User: The target is bacterial small ribosomal subunit protein uS15.

Target sequence: MGLDTSTKKQIINDHKLNDSDTGSTEVQIAILTKRILGLTDHLIQHNHDEITRRGLLRLVSQRRKLLRYLKSENTQRYLSIIATLNLRK

Starting antibody Fv, numbered sequentially along each chain: VH: EVQLVESGGGLVQPGGSLRLSCATSGYTRSFPLVHWMRQAPGKGLEWVAGIDTEDNEKSHNQRFMDRFTISVDKSTSTAYMQMNSLRAEDTAVYYCARGGDGSNGELLFTLAVWGQGTLVTVSS VL: DIQMTQSPSSLSASVGDRVTITCRASQDIDFFLNWYQQKPGKAPKLLIYYANNLASGVPSRFSGSGSGTDYTLTISSLQPEDFATYYCQQRDDDAYTFGQGTKVEIK

Model: Every structure and effect described here is a computed prediction, not a measurement.

User: Does heavy-chain Gly102→Val strengthen predicted binding?

Model: No, predicted binding weakens. Glycine only grazes target Tyr69, whereas valine makes a backbone hydrogen bond to it. However, heavy-chain Asn104 loses its hydrogen bond to target Arg77, so a side chain here may disturb the loop.

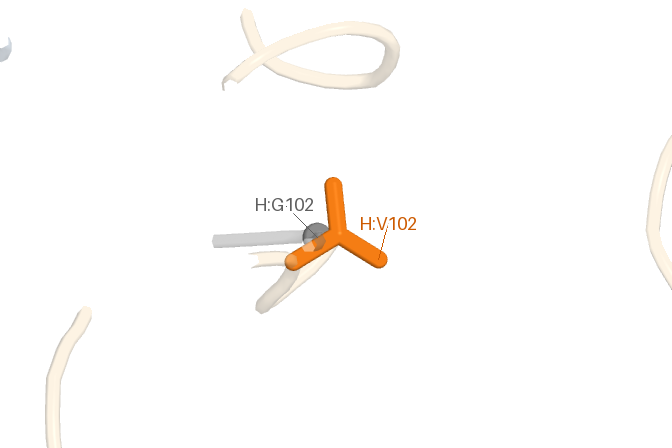
Heavy-chain Gly102→Val, old in gray and new in orange, with no target residue (blue in other close-ups) near enough to draw. In every panel, a dashed line is a polar contact in that particular model; some don't hold up in repeat predictions, and the text doesn't count them.

User: Does light-chain Asp28→Ile/Tyr96→Arg reduce the modelled hold on the target?

Model: No, the modelled hold becomes firmer, making this the running best. Ile28 gives up aspartate's salt bridge to target Lys8 but lies against Met1 as well as Gly2. Position 96 has no steady target contact before or after, though neither mutation can be credited separately.

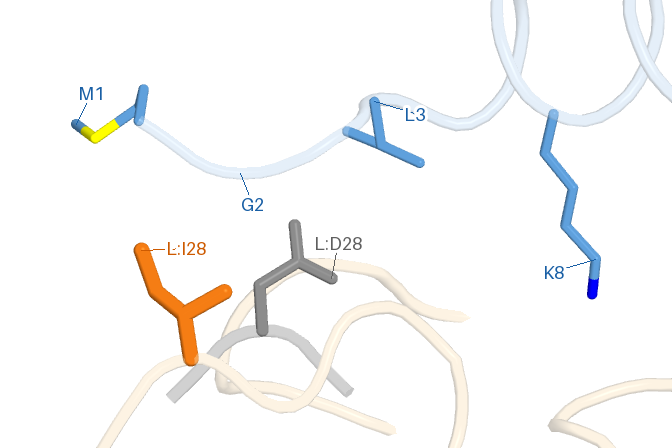
Light-chain Asp28→Ile with target Met1, Gly2, Leu3 and Lys8.

User: Rate light-chain Tyr50→Leu/Asn52→Ser as positive, negative or null for predicted affinity.

Model: Strongly positive in the prediction, and both are carried forward. Leu50 still touches target Lys8 but trades Ile31 for Gln28, while Ser52 preserves the hydrogen bond to Lys8. Light-chain Phe32 now reaches target Ile31, and light-chain Asn53 bonds to target Thr22's backbone. The smaller side chains may let their neighbours settle closer.

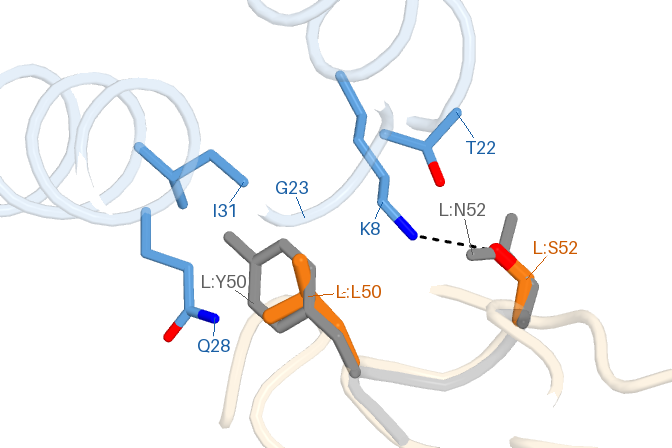
Light-chain Tyr50→Leu/Asn52→Ser with target Lys8, Thr22, Gln28 and Ile31.

User: Is heavy-chain Ser30→Ala expected to strengthen binding?

Model: No, predicted binding stays about the same, so serine remains. Serine skims target Ser72, and alanine only brushes Tyr69, Ser72 and Glu73, suggesting the hydroxyl contributes little.

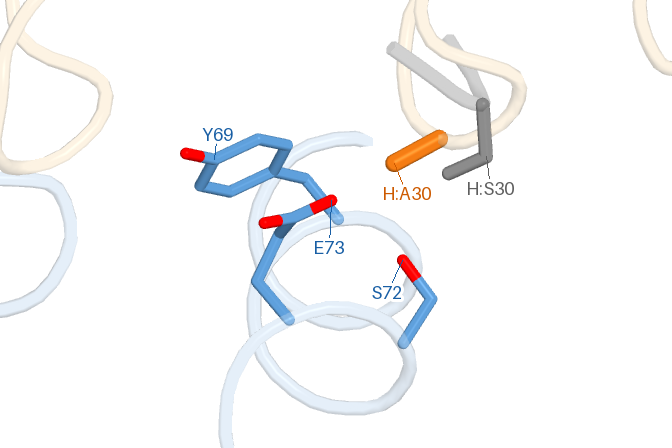
Heavy-chain Ser30→Ala with target Tyr69, Ser72 and Glu73.

User: Does light-chain Phe31→Thr loosen the computed hold?

Model: Yes, the computed hold is reduced. The ring covers target Leu3, Asp4, Thr5 and Lys8, while threonine reaches only Lys8. Its new hydrogen bond there apparently cannot offset the lost packing and the hydrogen bonds lost by light-chain Ser52 and Asn53.

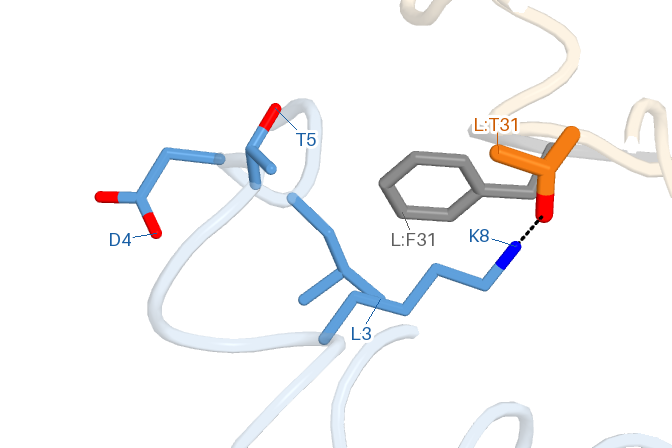
Light-chain Phe31→Thr with target Leu3, Asp4, Thr5 and Lys8.

User: How does light-chain Phe31→Gly/Leu50→Tyr rate for expected affinity?

Model: Strongly negative, as modelled. Glycine gives up nearly all of the ring's contact with the target's N-terminal segment, and Tyr50 rests on target Gly23 instead of Lys8 and Gln28. Either mutation could contribute.

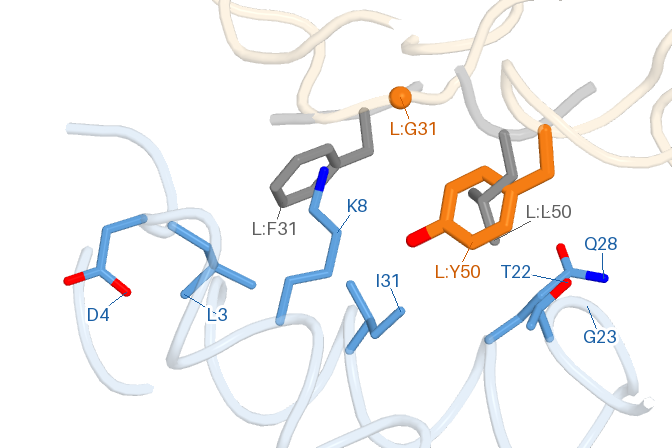
Light-chain Phe31→Gly/Leu50→Tyr with target Leu3, Lys8, Gly23 and Gln28.

User: Does heavy-chain Phe109→Leu/light-chain Phe31→Ser improve predicted binding?

Model: No, predicted binding is much weaker. Leu109 keeps target Gln62 and Leu66 but loses Lys65, and Ser31 retains only Lys8. Both rings probably supply broad surfaces that smaller residues cannot match, but this variant does not separate them.

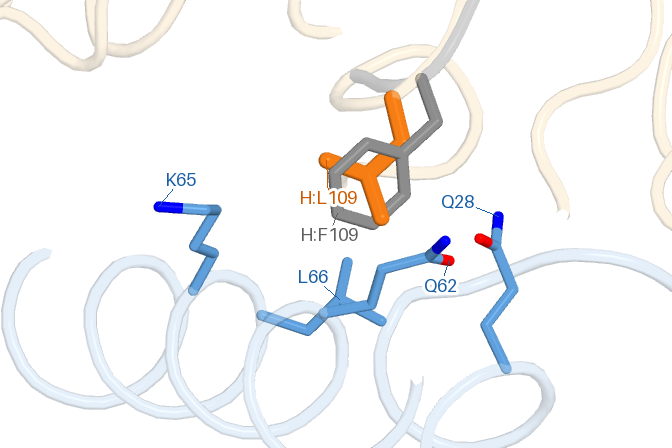
Heavy-chain Phe109→Leu with target Gln28, Gln62, Lys65 and Leu66.

User: Does heavy-chain Glu54→Asn/Phe109→Ala reduce the modelled hold?

Model: Yes, the modelled hold drops sharply, and the antibody sits differently. Position 54 moves from target Arg68 to Arg58, while position 109 leaves Gln62, Lys65 and Leu66 for faint contact with Leu57 and Val60. Losing the ring may remove an anchor, though the lost charge could also matter.

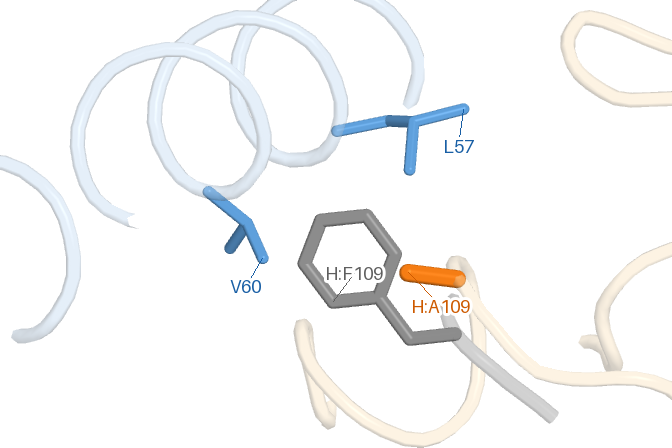
Heavy-chain Phe109→Ala with target Leu57 and Val60, the old binder overlaid on the new pose.

User: Rate heavy-chain Asp52→Asn/light-chain Tyr49→Phe for predicted affinity.

Model: The prediction is strongly negative. Neutral Asn52 loses aspartate's salt bridges to target Lys65 and Arg68. Framework position 49 loses only a glancing contact with target Gly23, so the missing charge is the likelier cause, although it is not isolated.

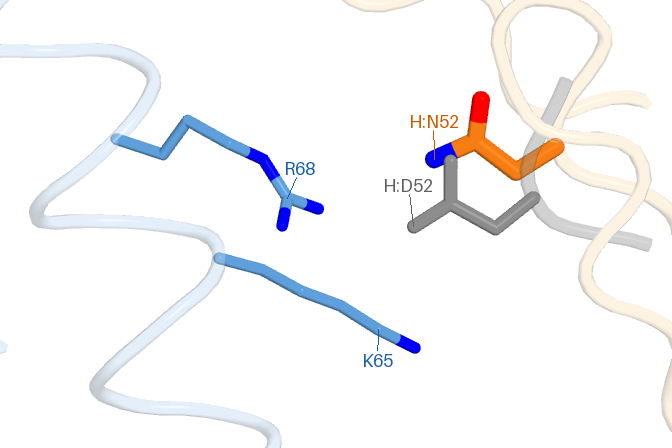
Heavy-chain Asp52→Asn with target Lys65 and Arg68.

User: Does light-chain Ser52→Asp strengthen computed binding?

Model: No, computed binding is about the same, and serine stays. The hydrogen bond to target Lys8 becomes a salt bridge. The cost of stripping water from the charges may cancel the added attraction.

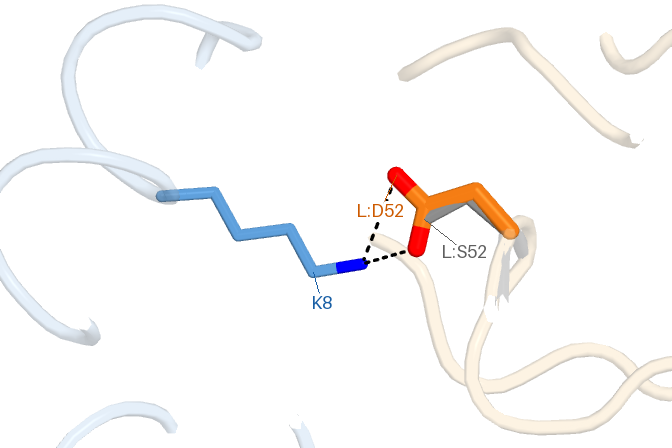
Light-chain Ser52→Asp with target Lys8.

User: Does heavy-chain Gly102→Arg weaken the predicted hold?

Model: Yes, the predicted hold is reduced. Like valine, arginine gains a backbone hydrogen bond to target Tyr69 while heavy-chain Asn104 loses a contact, this time with target Leu17. Two very different replacements suggest that glycine's small size or flexibility suits this loop.

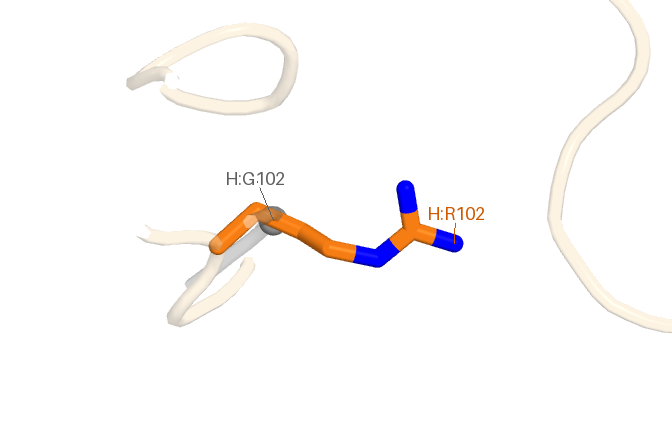
Heavy-chain Gly102→Arg, with no target residue near enough to draw.

User: Is light-chain Arg91→Ser positive, negative or null for expected affinity?

Model: Positive, as modelled, and it joins the running best. Arginine hydrogen-bonds to target Gln28 and Gln62, whereas serine scarcely reaches Gln62, so local contacts do not explain the gain. Heavy-chain Asn104 and Gly105 gain backbone hydrogen bonds to target Thr25, perhaps because removing bulk lets their loop settle.

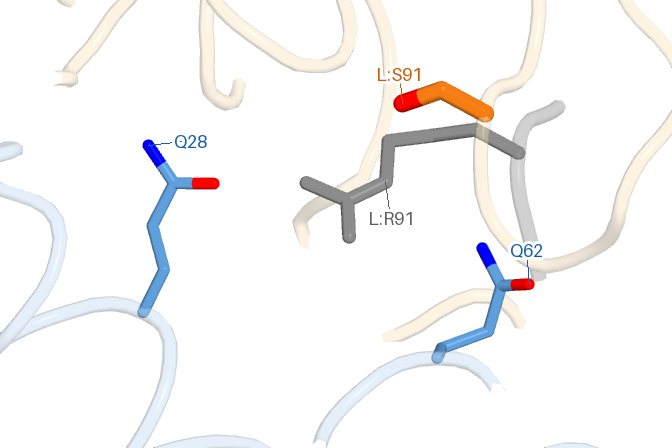
Light-chain Arg91→Ser with target Gln28 and Gln62.

User: Does heavy-chain Asp55→Tyr/Phe109→Ser strengthen modelled binding?

Model: No, modelled binding gets far weaker. Tyr55 rests against target Arg68 without the former salt bridge. Small, polar Ser109 only grazes target Gln28 and Leu66, abandoning the ring's packing against Gln62, Lys65 and Leu66. Both losses may count.

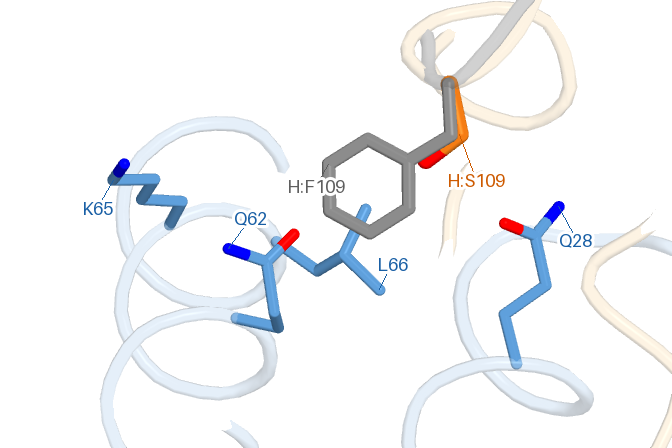
Heavy-chain Phe109→Ser with target Gln28, Gln62, Lys65 and Leu66.

User: Does light-chain Ile28→Asp/Leu50→Tyr reduce the expected hold?

Model: Yes, the expected hold is greatly reduced. Both restored residues keep the existing contacts, with Asp28 adding a hydrogen bond to target Gly2's backbone and Tyr50 touching target Gly23. Light-chain Phe32 loses target Ile31, but the contacts hardly explain so large a drop.

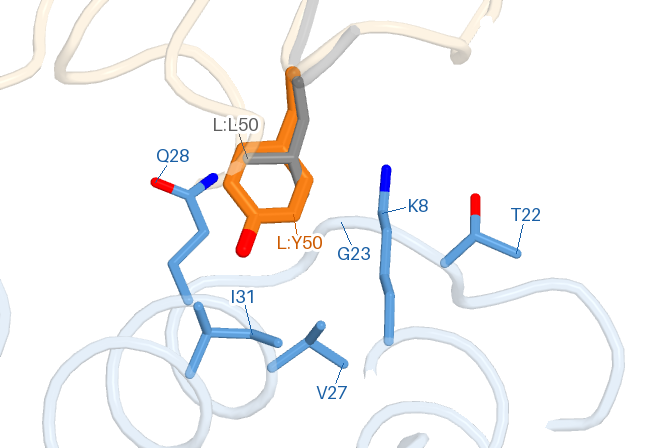
Light-chain Leu50→Tyr with target Lys8, Gly23, Gln28 and Ile31.

User: Rate heavy-chain Asp55→Gln/light-chain Ile28→Leu for predicted affinity.

Model: Most likely null, by the prediction, so neither is kept. Leucine covers target Met1 and Gly2 as isoleucine does. Gln55 replaces the salt bridge to target Arg68 with packing, suggesting that this charge is dispensable.

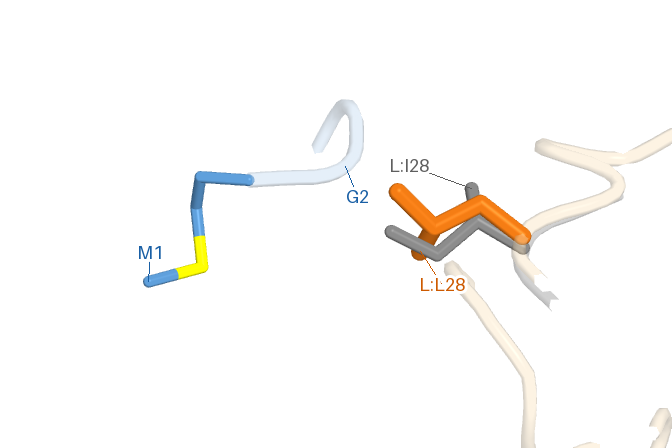
Light-chain Ile28→Leu with target Met1 and Gly2.

User: Does light-chain Leu50→Tyr alone strengthen predicted binding?

Model: No, predicted binding gets weaker. Tyrosine keeps leucine's contacts with target Lys8 and Gln28, but light-chain Phe32 again loses target Ile31, possibly through crowding. The drop is larger when light-chain Ile28→Asp accompanies it, suggesting that Ile28 also helps.

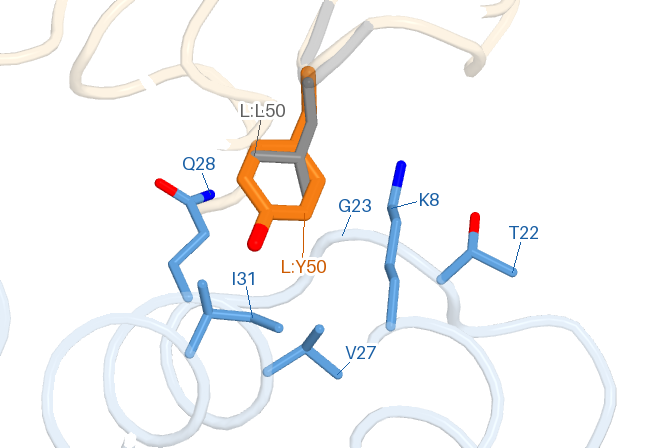
Light-chain Leu50→Tyr with target Lys8, Val27, Gln28 and Ile31.

User: Which design is best overall, and what does this target want?

Model: The best carries light-chain Asp28→Ile/Tyr50→Leu/Asn52→Ser/Arg91→Ser/Tyr96→Arg with an unchanged heavy chain. It is predicted to bind far better than the start, with a confidently modelled interface.

Final sequences: VH: EVQLVESGGGLVQPGGSLRLSCATSGYTRSFPLVHWMRQAPGKGLEWVAGIDTEDNEKSHNQRFMDRFTISVDKSTSTAYMQMNSLRAEDTAVYYCARGGDGSNGELLFTLAVWGQGTLVTVSS VL: DIQMTQSPSSLSASVGDRVTITCRASQIIDFFLNWYQQKPGKAPKLLIYLASNLASGVPSRFSGSGSGTDYTLTISSLQPEDFATYYCQQSDDDARTFGQGTKVEIK

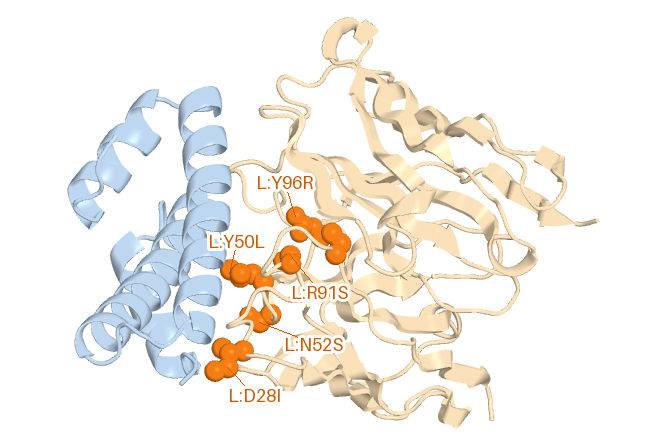
The final complex, target pale blue and binder pale orange, with side chains that differ from the start as orange spheres.

The predictions favor aromatic rings at light-chain 31, against target Leu3, Thr5 and Lys8, and at heavy-chain 109, against target Gln62, Lys65 and Leu66, though the latter evidence comes only from paired mutations. In the light chain they also favor an aliphatic residue at 28, leucine at 50 and serine over arginine at 91, while 52 accepts serine or aspartate.

Acidic residues meet the target's basic surface: heavy-chain Asp52 and Glu57 pair with target Arg68 and Lys65, and light-chain Asp30 and Asp92 with target Arg35. Heavy-chain residues 104 to 106 add backbone hydrogen bonds around target Thr25 and Gln28.

The predictions argue against shrinking either ring, restoring tyrosine at light-chain 50, adding bulk at heavy-chain Gly102 and, less certainly, neutralizing heavy-chain Asp52.